User: One methionine on a target loop is surrounded by several side chains of this nanobody. What else makes up the site? The target is the ferrous iron transporter FeoA-like domain-containing protein from a Micrarchaeota archaeon.

Target: MAKVSLRALNERESGIVVKIDAEPQLRRHLTEMGFDPGSIITVINKGMAGLMVVQIKGCCRVAVSREMAGQIYVDKLEEEFRPGPCGHRRGRRGMGRRHRWW

Starting nanobody: QVQLVESGGGSVQAGGSLRLSCAASGYTDSIRFMAWFRQAPGKGDERVAVIDVSTGSTNYADSVKGRFTISQDNAKNTVYLQMNSLKPEDTALYYCASFESGYYGVFGVNWGQGTQVTVSS

Predicted structure:
């Protein structure tokens, strides 16, 4: 299966992280934010002025620059997901977002 | 950490207006952008409007240009979305998001719970 960069994914497309092709310090930071290999990443929005908003592992959201997204490689999944803002409508399945800064 | 609380949603008839508010609290000093998104049934998350809180620069989705206006309080802890000339297709859950400046072009993103806007014909 051909690997693609996260930058190449369109909105509602997902991929499984394979590798991060970046400097060691940056790679550690991205891993701590949830871009570790095996994580499922879904593109939420690409309309933020050079940023991509993505959802990681089904609940955490971060924004990355288009340049940075080009350094994260994924195995693209064939089906689109509808990740939504953590839960349904107002009822947010009894849960908020996971915060990674703890 | 930043907490966001939206308010101002409701039901209106087509042609009406609503004003949404998003109050930010917590560690707000690092917020670079505030944005409004909406999610309609069967559609993805659309970025409706964004403001750079340091410069005041704004950007809008084509579908709302000329009808919606994002603005901020001078204290920069609250942003608003003035929605005029509302159409049924504007019906959605509206939620705000804050984008905290991070290292290496990565932003932490916080989301509010959202406020429902329903526009009837």
């Amino acid at each position: 299966m051909a690997k693609v960069s996260l930058r190449a994914l369109n909105e509602r497309e997902s991929g499984i992280v394979v590798k991060i092709d970046a400097e060691p310090q940056l790679r550690r930071h991205l891993t701590e934010m949830g871009f570790d290999p095996g994580s499922i990443i879904t593109v939420i929005n690409k309309g933020m002025a050079g940023l991509m908003v993505v959802q990681i592992k089904g609940c955490c959201r971060v924004a990355v620059s288009r340049e940075m997204a080009g350094q994260i490689y994924v195995d693209k999944l064939e089906e689109e997901f509808r990740p939504g803002p953590c839960g349904h409508r107002r009822g947010r399945r009894g849960m908020g977002r996971r915060h990674r800064w703890w | 950490q930043v907490q966001l609380v939206e308010s101002g949603g409701g039901s209106v008839q087509a042609g009406g207006s609503l004003r949404l508010s998003c109050a930010a609290s917590g560690y707000t000093d690092s917020i670079r952008f505030m944005a409004w998104f909406r999610q309609a049934p069967g559609k993805g998350d659309e970025r409706v409007a964004v403001i750079d809180v340091s410069t005041g620069s704004t950007n809008y989705a084509d579908s709302v240009k000329g009808r919606f206006t994002i603005s901020q309080d001078n204290a920069k802890n609250t942003v608003y979305l003035q929605m005029n000339s509302l159409k049924p297709e504007d019906t959605a859950l509206y939620y705000c998001a804050s984008f905290e400046s991070g290292y290496y072009g990565v932003f932490g993103v916080n989301w509010g719970q959202g406020t429902q806007v329903t526009v009837s014909s």

Advisor: That is target M48, met by binder F33, F37, R47, V50 and F99, numbering each chain sequentially rather than by an antibody scheme. The binder's CDR3 loop runs along target strand R61 to S65 and reaches the helix bearing Q25, L26 and M33. Nothing here is measured; all structures and outcomes are computed predictions.

User: The first round is V106P/N110Y. Binder V106 rests on target M33 and V64, while N110 has no steady partner. Would you expect this to loosen the binder's hold?

Advisor: Yes, the predicted hold loosens greatly, and no reliable pose emerges. Proline may distort the backbone beside the target strand, though either substitution could be responsible.

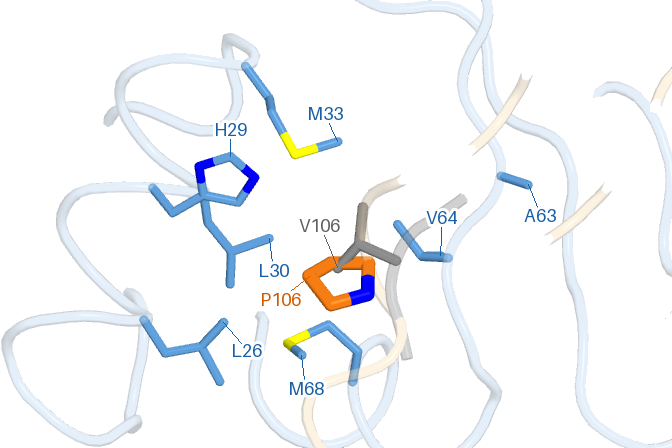
V106P near target M33 and V64, with the old side chain gray, the new one orange and target residues blue. Only one of the repeated predictions is pictured each time, with dashes for its possible hydrogen bonds; the text goes by what most predictions agree on, which may be fewer bonds.

User: Binder F33 touches target M48, and G105 shares a backbone hydrogen bond with target S65. Is F33L/G105I harmful or helpful?

Advisor: Harmful, in the prediction. The binder's placement becomes uncertain. Leucine may cover the methionine less well, or isoleucine may crowd the loop.

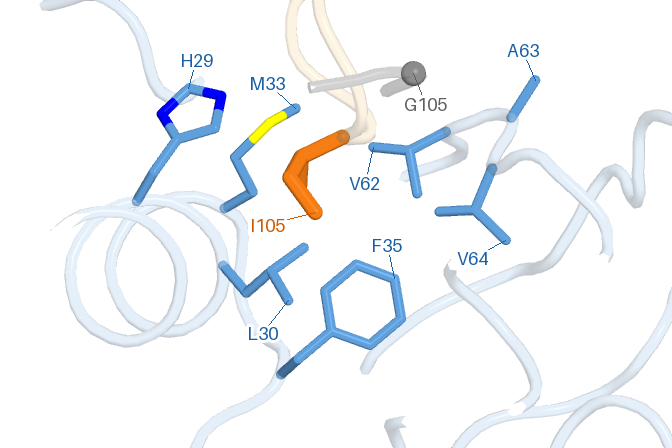
G105I, overlaid on the parent's pose, near target H29, L30 and M33.

User: Binder F99 lies against target M48, V53 and A63, while G108 makes no lasting contact. Would F99Y/G108P be a stronger or weaker candidate?

Advisor: Weaker, the predictions suggest, with no dependable pose. A hydroxyl among nonpolar neighbours or a stiffened loop could each be costly.

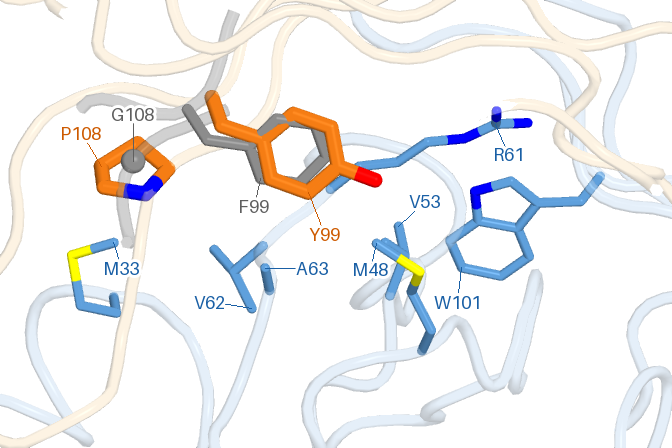
F99Y/G108P with target M33, M48, V53 and A63.

User: Is complex formation favoured or disfavoured by V106L, replacing the valine on target M33 and V64?

Advisor: Strongly favoured, as modelled, so this becomes the parent, the design that further substitutions build on. L106 meets target L30, V64 and M68. The pose shifts, and binder D45 loses its salt bridge to target R61. Leucine's longer reach probably fills the hydrophobic space between helices and strand better.

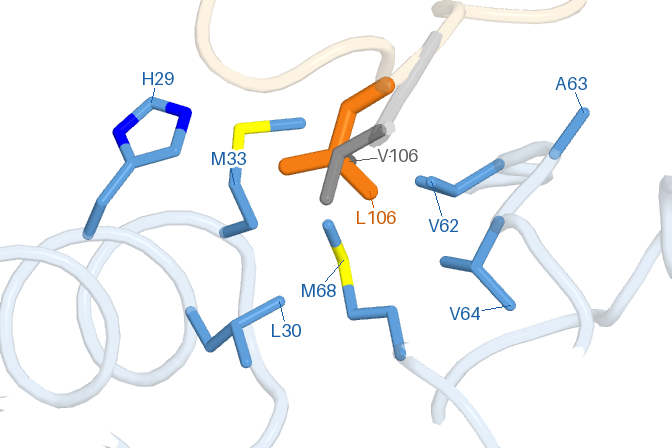
V106L among target L30, M33, V64 and M68.

User: Binder F107 contacts target L51 and A63, V109 lies along target R61 to A63, and both hydrogen-bond to that strand's backbone. Would F107L/V109N loosen the hold?

Advisor: Yes, it is predicted to loosen sharply. No pose is trustworthy, but a smaller side chain and a polar one plausibly remove hydrophobic support from the paired backbones.

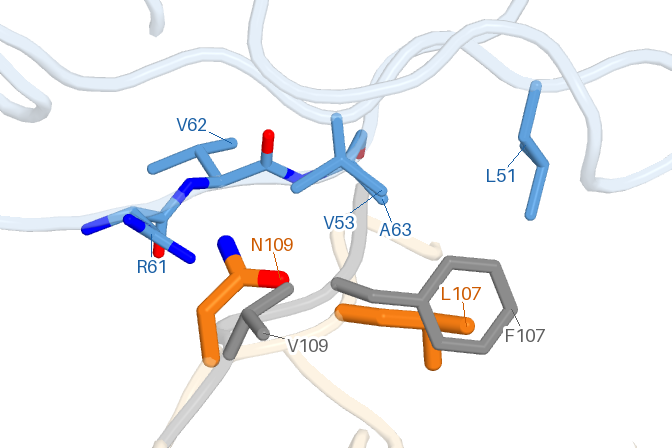
F107L/V109N, overlaid on the parent's pose, beside target L51, R61 and A63.

User: Is F99L, changing the ring on target M48, V53 and A63, harmful or helpful?

Advisor: Very harmful to the modelled complex. Leucine keeps target M48 and A63 but misses V53, while binder A35 and F37 gain contact with M48. The ring seems necessary to span this patch.

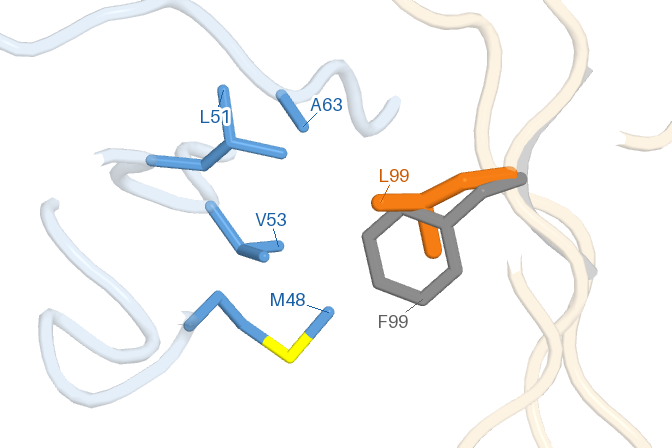
F99L with target M48, V53 and A63.

User: Would V109F, at the valine along target R61, V62 and A63, make a stronger or weaker candidate?

Advisor: Much weaker, by prediction, and without a settled pose. The ring is probably too bulky where the two backbones meet.

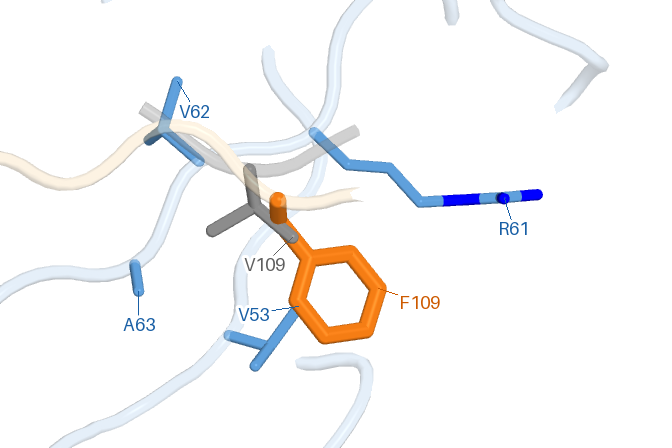
V109F beside target V53, R61, V62 and A63.

User: In this parent, G105 only grazes target A63. Is complex formation favoured or disfavoured by G105I alone?

Advisor: Heavily disfavoured, as computed, leaving no clear pose. Lost contact hardly explains that, so the loop probably needs glycine's small size or backbone freedom.

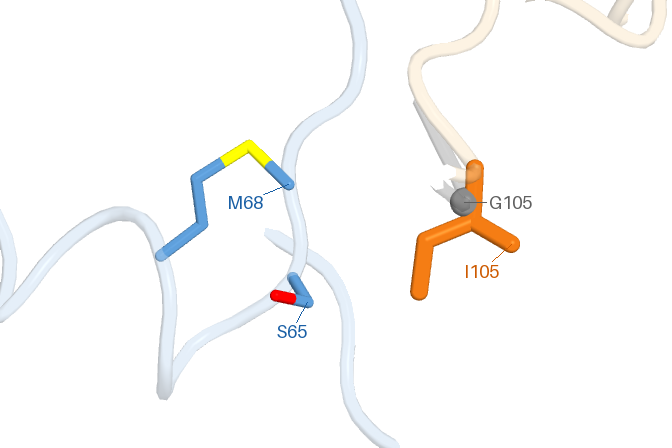
G105I near target S65 and M68.

User: Neither binder T55 nor G102 touches the target consistently. Would you expect T55S/G102V to loosen the hold?

Advisor: No, the predicted hold tightens, and both substitutions join the parent. V102 settles against target M33, while S55 stays unengaged. The pose shifts: binder Y103 gains target Q25 and L26, and G105 regains its bond to target S65. Binder Y104 leaves target L26 and H29, and L106 leaves target V64. The valine is the likelier contributor, but it is not tested alone.

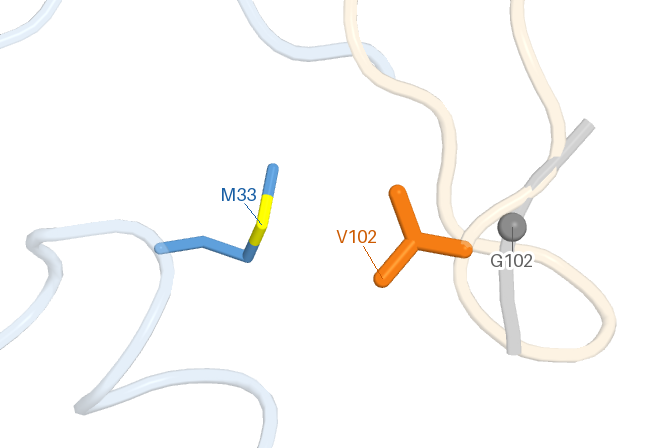
G102V beside target M33.

User: Binder Y103 now covers target Q25, L26, H29 and M68, and F99 still spans target M48, V53 and A63. Is F99L/Y103P harmful or helpful?

Advisor: The prediction is very harmful. L99 again misses target V53, and P103 keeps only target H29, adding a backbone hydrogen bond. Binder Y104 returns to the helix, but the bond to target S65 goes. F99L is costly alone, so proline's share is unclear.

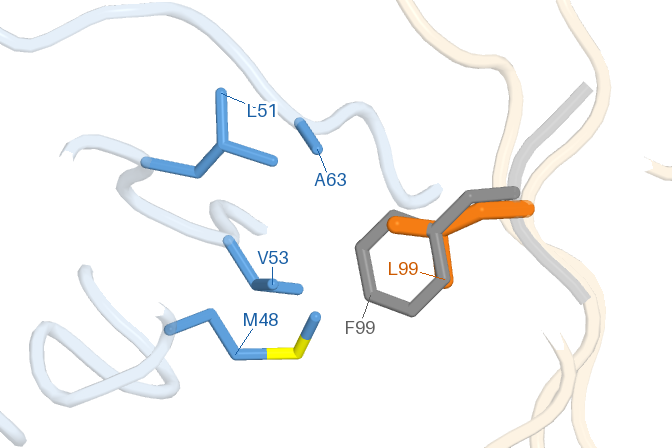
F99L amid target M48, L51, V53 and A63.

User: Binder G108 just brushes target M33 and R61. Would G108L be a stronger or weaker candidate?

Advisor: Neither; it is predicted to be about equivalent, so the parent stays. Leucine reaches target M33 and W102, but that extra contact brings no evident benefit.

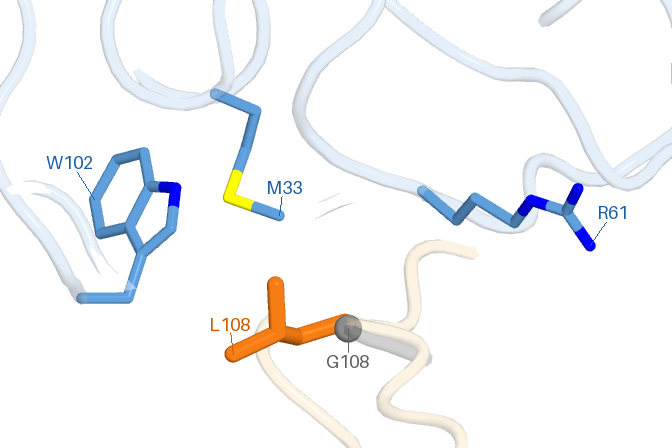
G108L with target M33, R61 and W102.

User: Y103E/G108D replaces that same glycine and the tyrosine on the target's helices. Is complex formation favoured or disfavoured?

Advisor: Disfavoured, as modelled. E103 touches and hydrogen-bonds to target H29 but gives up Q25, L26 and M68, while D108 scarcely engages. Binder L106 also loses target H29. One polar bond probably cannot replace the ring's broad coverage, though the aspartate may contribute.

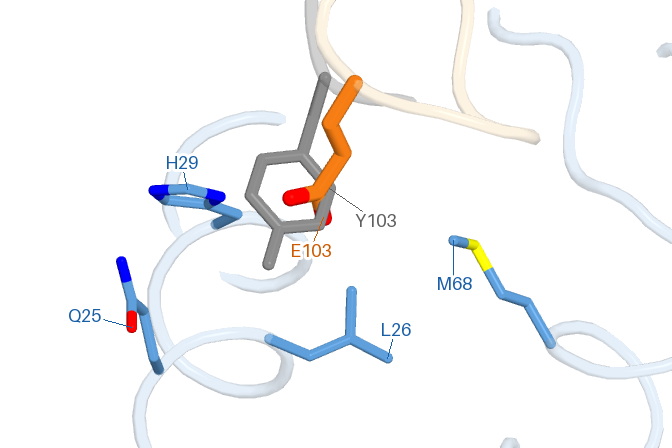
Y103E near target Q25, L26, H29 and M68.

User: Binder Y104 skims target M68, and F107 sits on target L51 and A63. Would Y104W/F107G loosen the hold?

Advisor: Yes, the computed hold is far looser. G107 keeps the backbone bond to target A63 but loses the ring's packing. In a shifted pose, W104 lies on target Q25, L26 and H29, displacing binder Y103 from the first two, and V102 moves from target M33 to L51. The missing phenylalanine is a likely cause, though not an isolated one.

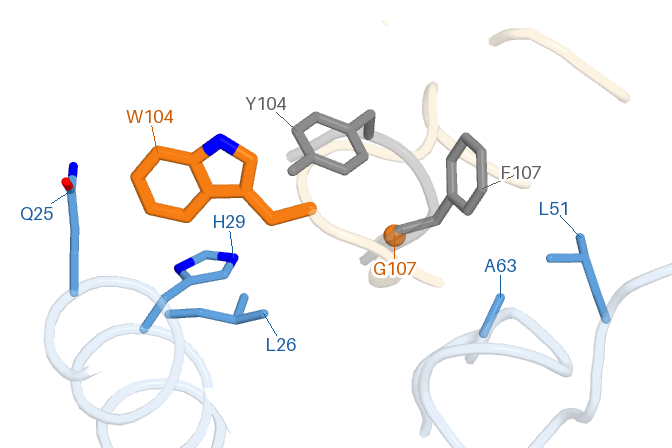
Y104W/F107G with target Q25, L26, H29, L51 and A63.

User: Is Y104P/G108R harmful or helpful? The old residues make only glancing contact, Y104 with target M68 and G108 with target M33 and R61.

Advisor: Helpful, according to the predictions, and it becomes the parent. R108 leans on target M33, while P104 still hardly reaches target M68. Since leucine at 108 also contacts M33 without benefit, the gain may come from proline steadying the loop or from something particular to arginine.

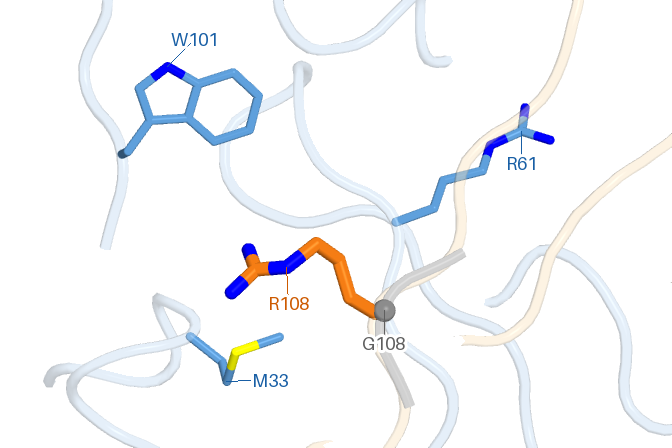
G108R near target M33, R61 and W101.

User: F99P/R108G replaces the ring on target M48, V53 and A63 and the arginine on target M33. Is that a stronger or weaker candidate?

Advisor: It is expected to be far weaker. P99 retains only target M48, and G108 makes little contact. Binder F37 gains target M48, but R47 slips off it, and D45 loses its backbone bond to target N45. The uncovered hydrophobic patch probably matters, although the two effects cannot be separated.

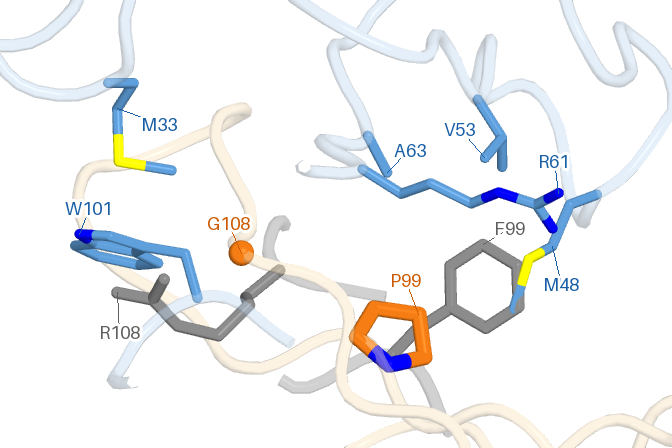
F99P/R108G with target M33, M48, V53 and A63.

User: Binder Y103 rests on target Q25, L26 and H29. Is complex formation favoured or disfavoured by Y103G?

Advisor: Disfavoured in the prediction. Glycine holds no steady contact, and a new backbone hydrogen bond from binder V102 to target H29 does not compensate. This suggests that the ring's cover of the helix is useful in itself.

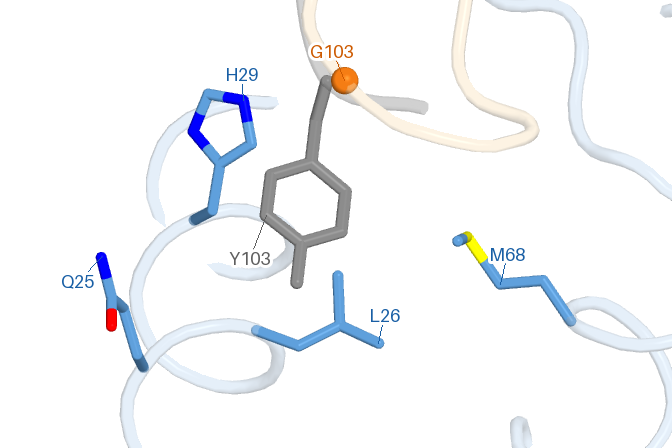
Y103G beside target Q25, L26 and H29.

User: Which design comes out best overall?

Advisor: The one carrying T55S/G102V/Y104P/V106L/G108R, predicted to be far better than the start, with a confidently modelled interface.

Its sequence: QVQLVESGGGSVQAGGSLRLSCAASGYTDSIRFMAWFRQAPGKGDERVAVIDVSSGSTNYADSVKGRFTISQDNAKNTVYLQMNSLKPEDTALYYCASFESVYPGLFRVNWGQGTQVTVSS

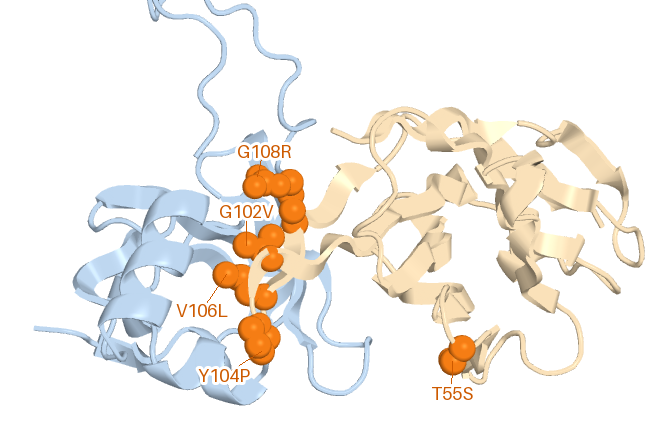
The whole final complex, with the target pale blue, the binder pale orange and side chains that differ from the start as orange spheres.

User: What does this target want from a binder?

Advisor: The predictions favour a largely hydrophobic CDR3 paired with the target strand, through backbone bonds from binder G105, F107 and V109 to target S65, A63 and R61. They prefer phenylalanine at binder position 99, spanning target M48, V53 and A63, and leucine at 106, reaching target L30 and M68. Tyrosine suits 103, over target Q25, L26 and H29, while 105 is best left as glycine and 109 as a compact valine. Phenylalanine at 107, valine at 102, proline at 104 and arginine at 108 are also favoured, though only paired substitutions support them. Binder D45, R47 and V50 meet the target around N45 and M48, but remain untested.

The predictions argue against shrinking the rings at 99, 103 and probably 107, or adding bulk at 105 or 109. Proline is accommodated at the lightly engaged position 104, whereas every variant carrying it at 99, 103, 106 or 108 fares worse, always alongside another substitution.